# Nanobody substitutions on a Paenibacillus C40 peptidase

## The surface and the starting binder

The binder covers a mostly greasy patch on a C40 family peptidase from Paenibacillus. One side is helical, with Phe25, Gln28, Ala29, Tyr30, Ala33 and Leu34. Beside it lie strands bearing Gly65, Leu98, Leu104, Val114, Ile115 and Val116. Arg64 adds positive charge at the edge, and Met1 and Leu134 contribute from loops. C40 peptidases typically cut peptides in bacterial cell walls.

Target sequence (it may be one domain of the protein): MKSLGTPYEYGSSRSSTATFDCSDFVRQAYKDALGLTLPADSRQQGDYIKDNGTAVYSIDSLKRGDLVFFMSYKGSSAKSYQGIDKQKQRITHVAIYLGNGQLLHTYSKESGGVIVDQLDGAWVHRFMFGGSVLK

The binder is a nanobody, numbered sequentially along the chain shown rather than by an antibody scheme.

Starting nanobody: QVQLQESGGGLVQPGGSLRLSCAASGLTSSFLLMSWYRQAPGKERELVATTISIGGGTQYADSVKGRFTISRDNAKNTVSLQMNSLKPEDTAVYYCNLYRLRGGLVDEYWGQGTQVTVSS

Computed backbone of the complex, before any changes:
């Protein structure tokens, strides 16, 4: 079963380490590939994207390589997110957009797994913004 | 420049096996993931299996779990797909796909494809 947008830190009972796992993957990927050191956590990474001036606020505007930022899971249906100002929510998850609705991210250190998910279901409802790491 | 070369396709009877290989030339550094996709006539291309460099994870389409195994040889920049218990619905052109983070943010590469036909 693919993730329904619930933050998963299997074996950790939803500790703050789950957020570090997703942002740690993104940080490691860009450090290995470009020598670029991104900020330490997903919230600071989101600020970095906004400060770059590359943020986009529609899923249709995402491009391959963009970071994508998500708020907390509140349920699988759109009704669970009704009335929420997404731009005032705390960032709790980050992924790399691969294009074609695909996300590359880690959801747990215990699983050892970086995975490819679809940007659908609860991930669509949790979507806040994304953008390019490079200006 | 990265080039992907698939091999190992062919004609096989139901219940048989094939092993596909994908060699990535011109890739001497990191990649994000390598995948096998397939496309049957008249259908959209679909993901079959993925191997991910960081963390070492693998993923499979539900239709092939337990029958197909993706593996990689990092020394040779080669990814293989062992396909067992083949069924007629596995008939398709199989494509190798690679993503890497370099120069630009993410580059995507495709091979030319190899035909797999499962028929009695």
């Amino acid at each position: 079963m693919k993730s329904l947008g619930t933050p998963y830190e299997y074996g950790s009972s939803r500790s703050s380490t789950a957020t570090f796992d997703c942002s740690d993957f993104v940080r490691q990927a860009y450090k290995d590939a470009l020598g670029l050191t991104l900020p330490a956590d997903s919230r600071q990474q989101g600020d970095y994207i906004k400060d770059n001036g590359t943020a986009v606020y529609s899923i249709d505007s995402l491009k391959r390589g963009d970071l994508v930022f998500f708020m907390s899971y509140k349920g699988s249906s759109a009704k669970s997110y009704q009335g929420i100002d997404k731009q005032k929510q705390r960032i709790t998850h980050v992924a790399i957009y691969l294009g074609n609705g695909q996300l590359l991210h880690t959801y747990s250190k215990e699983s050892g797994g970086v995975i490819v998910d679809q940007l659908d279901g609860a991930w669509v409802h949790r979507f806040m913004f994304g953008g390019s790491v490079l200006k | 420049q990265v080039q992907l070369q698939e091999s190992g396709g062919g004609l096989v009877q139901p219940g048989g096996s094939l092993r596909l290989s994908c060699a990535a030339s011109g890739l001497t550094s990191s990649f994000l993931l390598m995948s096998w996709y397939r496309q049957a006539p008249g259908k959209e291309r679909e993901l079959v299996a993925t191997t991910i460099s960081i963390g070492g994870g693998t993923q499979y389409a539900d239709s092939v779990k337990g029958r197909f195994t993706i593996s990689r040889d990092n020394a040779k920049n080669t990814v293989s797909l062992q396909m067992n218990s083949l069924k007629p619905e596995d008939t398709a052109v199989y494509y190798c796909n690679l993503y890497r983070l370099r120069g630009g943010l993410v580059d995507e590469y495709w091979g030319q494809g190899t035909q797999v036909t499962v028929s009695s």

In CDR1, binder Leu32 and Leu33 pack on target Leu104, and Leu33 also reaches Leu98. In CDR2, Ile52 sits against target Leu104, Val114 and Ile115, while Ile54 meets Phe25 and Ala29. The side chain of Gln59 hydrogen-bonds to the backbone of target Val116. In CDR3, Tyr99 packs on Leu98, Leu101 on Ala29, Tyr30 and Ala33, and Val106 on Arg64 and Gly65. Glu108 forms a salt bridge with Arg64.

Every structure and every binding result here comes out of a model; none has been measured at the bench. Each round is compared with the incumbent, the best design so far.

## Leu32 to Pro with Val106 to Leu

This round pairs a CDR1 substitution with one in CDR3. Computed binding goes down, and the incumbent stays. Binder Leu32 had packed on target Leu104, and Val106 on Arg64 and Gly65. The model finds no placement of the variant it can trust, so the new contacts are unknown. Proline restricts the backbone, which may disturb CDR1, but the pair cannot be separated.

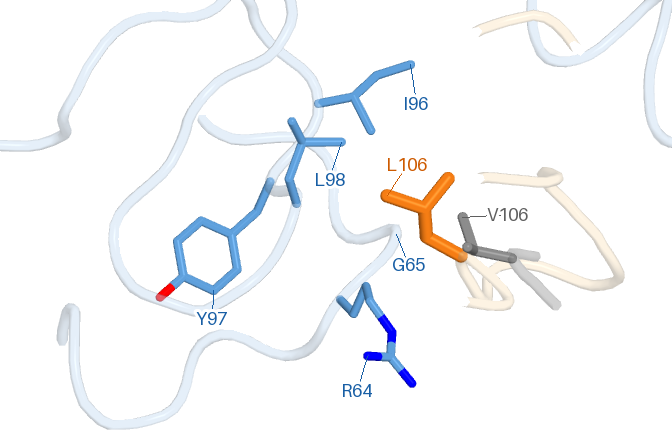
Binder Val106 to Leu beside target Arg64, Gly65 and Leu98, with the old side chain in gray, the new one in orange and target residues in blue. In every panel, a dashed line is a polar contact in that particular model; a bond that most other predictions lack is treated as absent in the text.

## Ile54 to Arg

Here a greasy CDR2 side chain becomes a long, charged one. The substitution lowers computed binding and is not carried forward. Ile54 had rested on target Phe25 and Ala29; with arginine, the predicted pose is too uncertain to read. A likely reason is that a positive charge is poorly suited to a spot lined by Phe25 and Ala29.

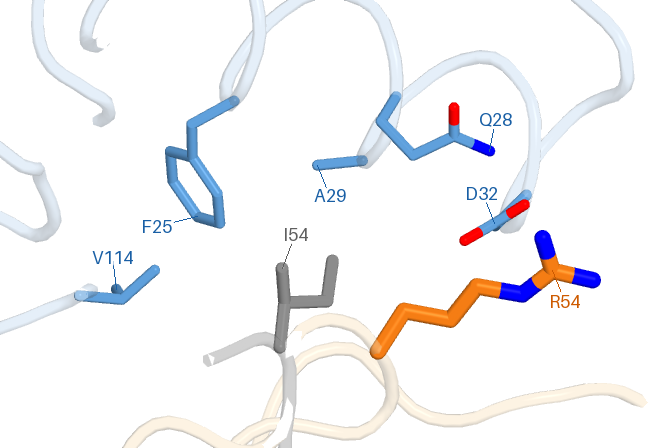
Binder Ile54 to Arg near target Phe25, Gln28 and Ala29.

## Leu101 to Ser with Asp107 to Trp

Two CDR3 positions change: one side chain becomes small and polar, the other large and aromatic. Computed binding falls, so the incumbent remains. Leu101 had filled a contact with target Ala29, Tyr30 and Ala33, while Asp107 only grazed Arg64. Serine offers much less greasy surface, which may contribute to the drop. Without a reliable pose or separate variants, the share of each substitution stays open.

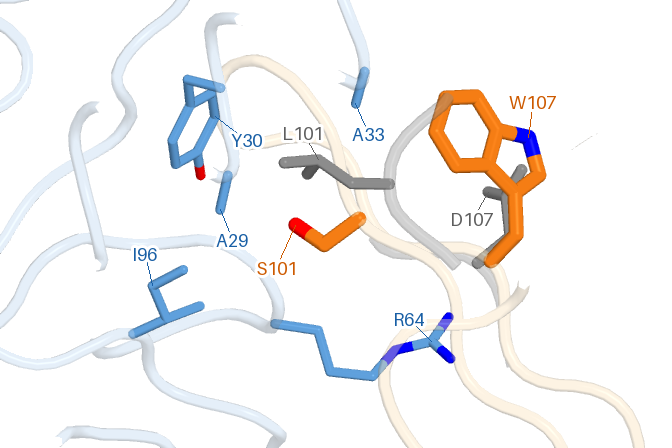
Binder Leu101 to Ser and Asp107 to Trp, laid onto the earlier design's pose, near target Ala29, Tyr30, Ala33 and Arg64.

## Ile52 to Val

This substitution trims a CDR2 side chain slightly while keeping it greasy. Computed binding barely moves, and the incumbent is kept. Isoleucine had packed on target Leu104, Val114 and Ile115; valine keeps only the packing on Val114. The similar greasy character of the two may explain why the shorter contact list carries no clear predicted cost.

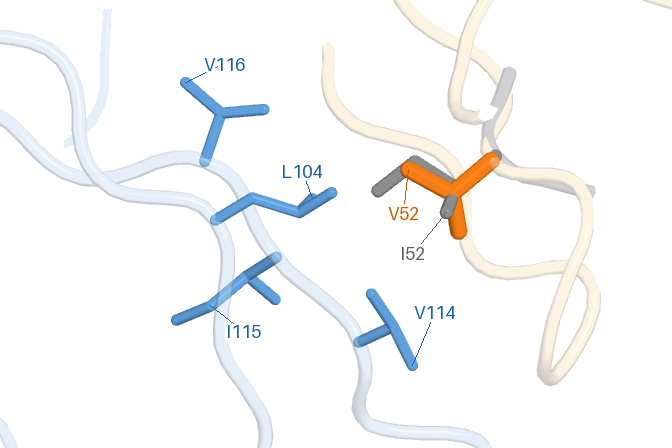
Binder Ile52 to Val against target Leu104, Val114 and Ile115.

## Leu105 to Ile

At this CDR3 position, one greasy side chain replaces another of the same size but different shape. Computed binding goes up, and the variant becomes the incumbent. Residue 105 remains peripheral: leucine brushed target Arg64, and isoleucine brushes Arg64 and Gly65. Next to it, the backbone of binder Val106 gains a hydrogen bond to Arg64. That new bond may account for the gain, since residue 105 itself adds little contact.

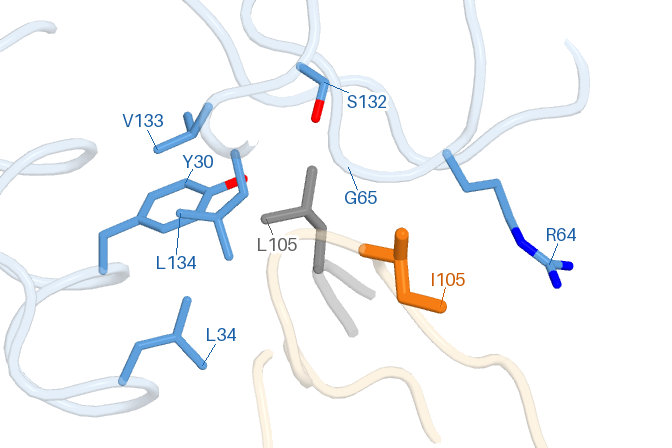
Binder Leu105 to Ile near target Arg64, Gly65 and Leu134.

## Val106 to Ile

This round enlarges the neighboring side chain by one carbon. Computed binding drops, and Val106 stays in the incumbent. Valine had packed on target Arg64 and Gly65, with its backbone hydrogen-bonded to Arg64. The isoleucine variant has no dependable predicted pose, so the contacts give no explanation for the loss.

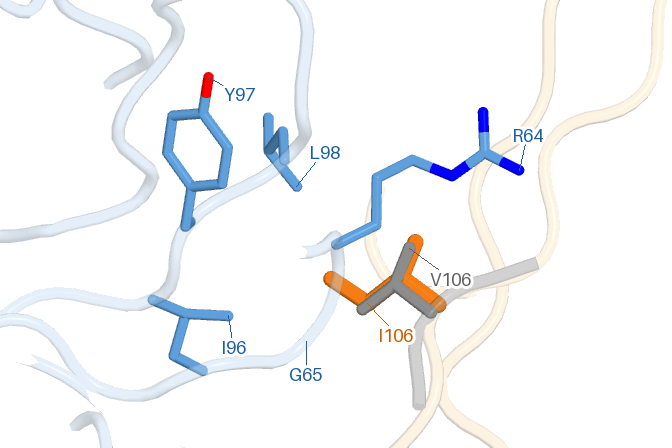
Binder Val106 to Ile beside target Arg64, Gly65 and Leu98.

## Gly103 to Arg with Ile105 to Gly

One CDR3 glycine gains a long charged side chain, while the isoleucine two residues later is cut back to glycine. Computed binding rises by a large margin, and the pair enters the incumbent. Gly103 had only skimmed target Leu34 and Leu134; Arg103 packs on Leu134. Gly105 still lies lightly against Arg64 and Gly65, and binder Tyr99 now packs on Arg64 as well. The longer side chain at 103 plausibly helps by reaching Leu134, but the pair shares the credit.

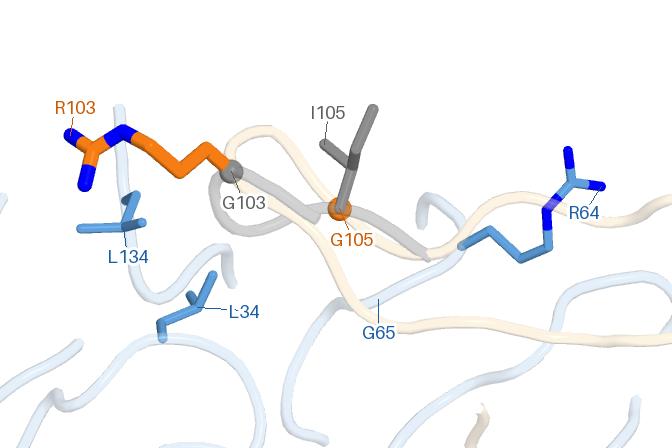
Binder Gly103 to Arg and Ile105 to Gly near target Leu34, Arg64, Gly65 and Leu134.

## Ile52 to Met with Arg102 to Met

Methionine goes in at both a CDR2 and a CDR3 position. The result is level with the incumbent, which stays in place. Met52 packs on target Ile115 but gives up Leu104 and Val114. Residue 102 only skims Leu34 before and after. Elsewhere, binder Leu33 regains packing on Leu104, and Glu108 packs on Arg64. These gains may offset the losses at 52, though the two substitutions are not tested apart.

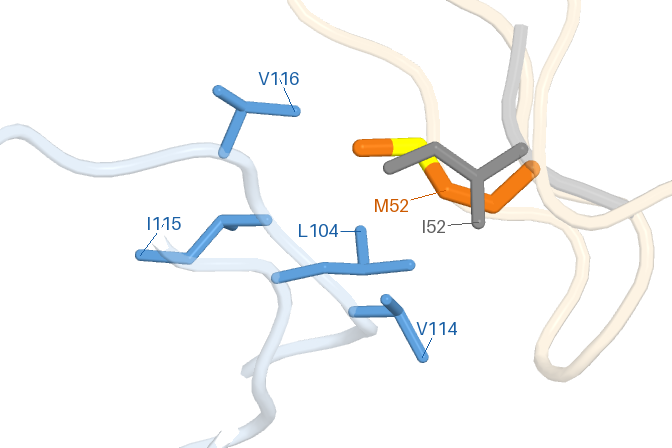
Binder Ile52 to Met against target Leu104, Val114 and Ile115.

## Ile54 to Leu

This substitution swaps greasy side chains of equal size in CDR2. Computed binding is essentially unchanged, so Ile54 is retained. Both side chains pack on target Phe25, Gln28 and Ala29, while binder Leu101 loses its contact with Ala29. The preserved greasy contact at 54 fits the flat result.

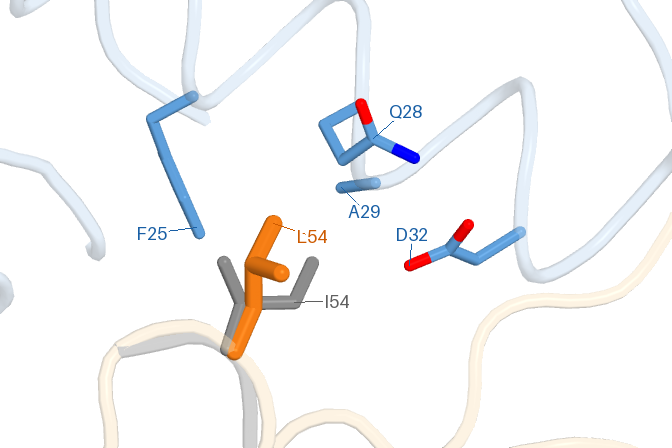
Binder Ile54 to Leu on target Phe25, Gln28 and Ala29.

## Gly105 to Phe

A large aromatic ring replaces the CDR3 glycine. Computed binding falls steeply, and the incumbent keeps Gly105. The phenylalanine touches target Arg64 and Gly65 as lightly as glycine did. Meanwhile, binder Tyr99 loses its packing on Arg64, and Arg103 loses Leu134. The ring's bulk probably disturbs its neighbors without earning a firm contact of its own.

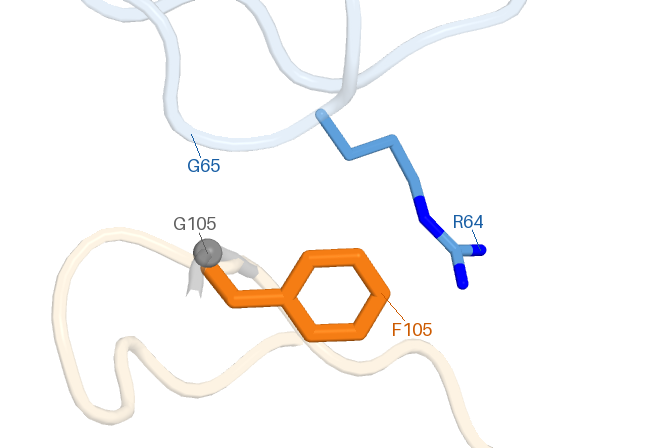
Binder Gly105 to Phe near target Arg64 and Gly65.

## Arg102 to Thr with Val106 to Ile

A charged CDR3 side chain becomes small and polar, and isoleucine returns at 106 in a changed loop. This time computed binding goes up, and both substitutions join the incumbent. Thr102 grazes target Leu34 much as Arg102 did. Ile106 packs on Arg64, Gly65 and also Leu98, but the backbone hydrogen bond to Arg64 disappears. Binder Tyr99 also loses its packing on Arg64 and a hydrogen bond to target Gln102. Extra greasy contact at 106 may outweigh these losses, although the effect of Thr102 is not isolated.

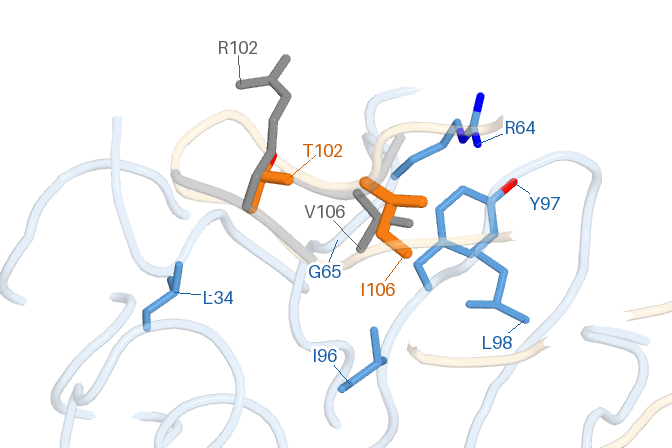
Binder Arg102 to Thr and Val106 to Ile near target Leu34, Arg64, Gly65 and Leu98.

## Leu32 to Phe

In CDR1, an aromatic ring takes the place of leucine. Computed binding declines, leaving the incumbent as it was. Leu32 had packed on target Leu104; Phe32 has no lasting contact with the target. Binder Leu33 loses Leu98, and Ile52 loses Ile115. There are gains too: the Ser30 side chain hydrogen-bonds to the backbone of target Asp32, and Phe31 packs on Phe25 and Ala29. The larger ring may simply fit less well beside Leu104, and the new contacts do not make up for it.

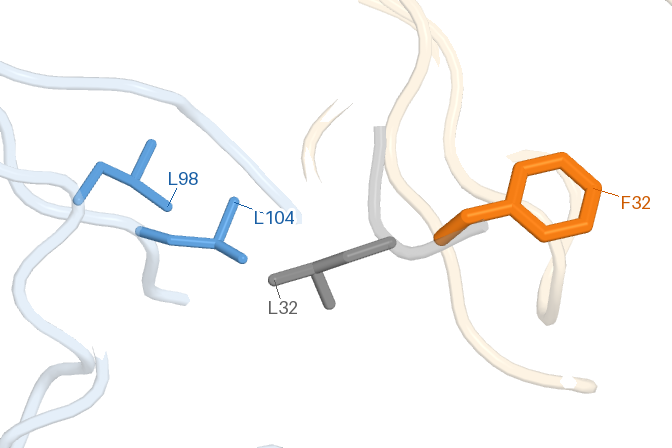
Binder Leu32 to Phe near target Leu98 and Leu104.

## Ile106 to Leu

This round tests a same-sized greasy alternative in CDR3. Computed binding holds steady, and Ile106 stays. Leucine keeps the packing on target Arg64, Gly65 and Leu98, and its backbone hydrogen-bonds to Arg64. Binder Tyr99 packs on Arg64 again, while Ile52 loses Ile115. Similar size and greasiness at 106 are consistent with the even result.

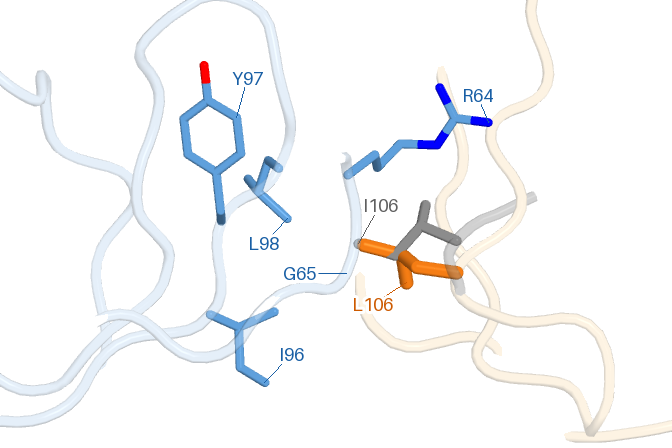
Binder Ile106 to Leu beside target Arg64, Gly65 and Leu98.

## Arg103 to Lys

The positive charge stays, but the side chain's end group changes. Computed binding goes down, and Arg103 remains. Arginine had packed on target Leu34 and Leu134; lysine only brushes them. Binder Ile106 loses Leu98, even as its backbone gains a hydrogen bond to Arg64 and Tyr99 packs on Arg64. Charge alone therefore seems insufficient at 103, where the lost packing is the likelier cost.

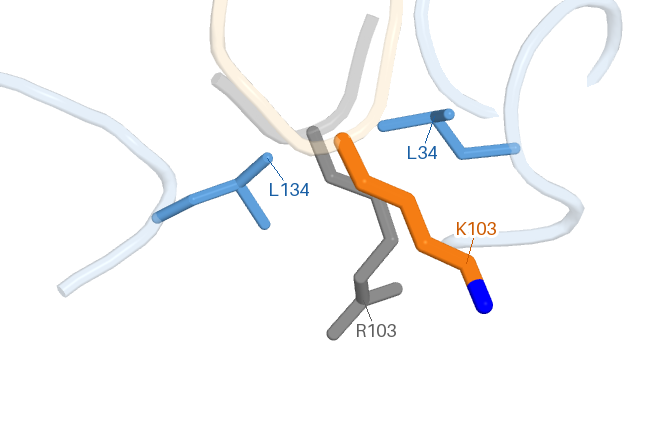
Binder Arg103 to Lys near target Leu34 and Leu134.

## Tyr99 to Leu

A polar aromatic side chain in CDR3 gives way to a smaller, greasy one. Computed binding goes up, and Leu99 enters the incumbent. Yet Tyr99 had packed on target Leu98, whereas Leu99 only skims Leu98 and Arg64, and binder Leu33 also loses Leu98. The listed contacts do not explain this improvement.

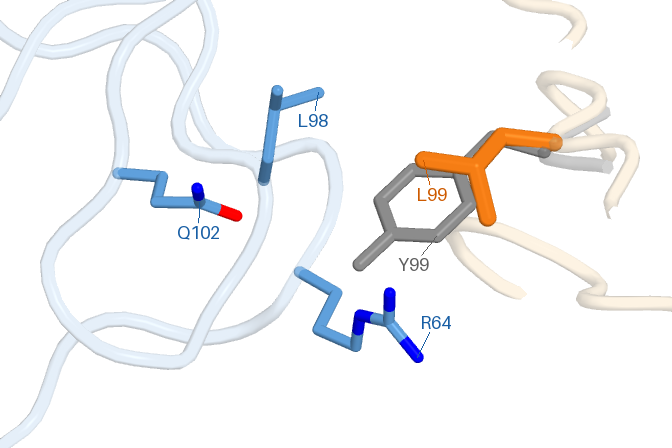
Binder Tyr99 to Leu near target Arg64, Leu98 and Gln102.

## The final design

The overall best is this last incumbent, carrying Leu99, Thr102, Arg103, Gly105 and Ile106. Its computed binding is far better than the starting nanobody's, and the model is confident in its interface.

Final nanobody: QVQLQESGGGLVQPGGSLRLSCAASGLTSSFLLMSWYRQAPGKERELVATTISIGGGTQYADSVKGRFTISRDNAKNTVSLQMNSLKPEDTAVYYCNLLRLTRGGIDEYWGQGTQVTVSS

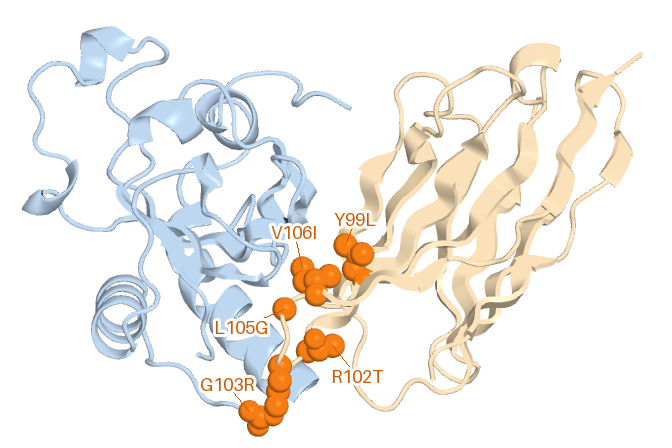
The whole final complex, with the target in pale blue, the binder in pale orange and the side chains that differ from the start as orange spheres.

## What this target wants from a binder

The predictions favor greasy side chains over the target's central patch. At binder position 32, leucine facing Leu104 is preferred to phenylalanine; proline also fares badly, but only in a pair. Position 52 tolerates isoleucine or valine, and methionine in a pair. Position 54 accepts isoleucine or leucine against Phe25 and Ala29, but not arginine. Leu101 fills the helical side by Ala29, Tyr30 and Ala33; replacing it with serine is unpromising, though that test included a second substitution.

Near the target's Arg64 edge, context matters. Position 106 takes isoleucine or leucine in the later loop, yet isoleucine loses in the earlier one. Position 105 favors glycine in the later loop and should avoid a bulky phenylalanine. At 103, arginine that packs on Leu134 is preferred to lysine. Leucine beats tyrosine at 99 for reasons the contacts leave open, and the value of threonine at 102 is unproven on its own.

Gln59, bonded to the backbone of Val116, and Glu108, paired with Arg64, persist in the final interface. Neither is varied here, so keeping them is a sensible default rather than a tested rule.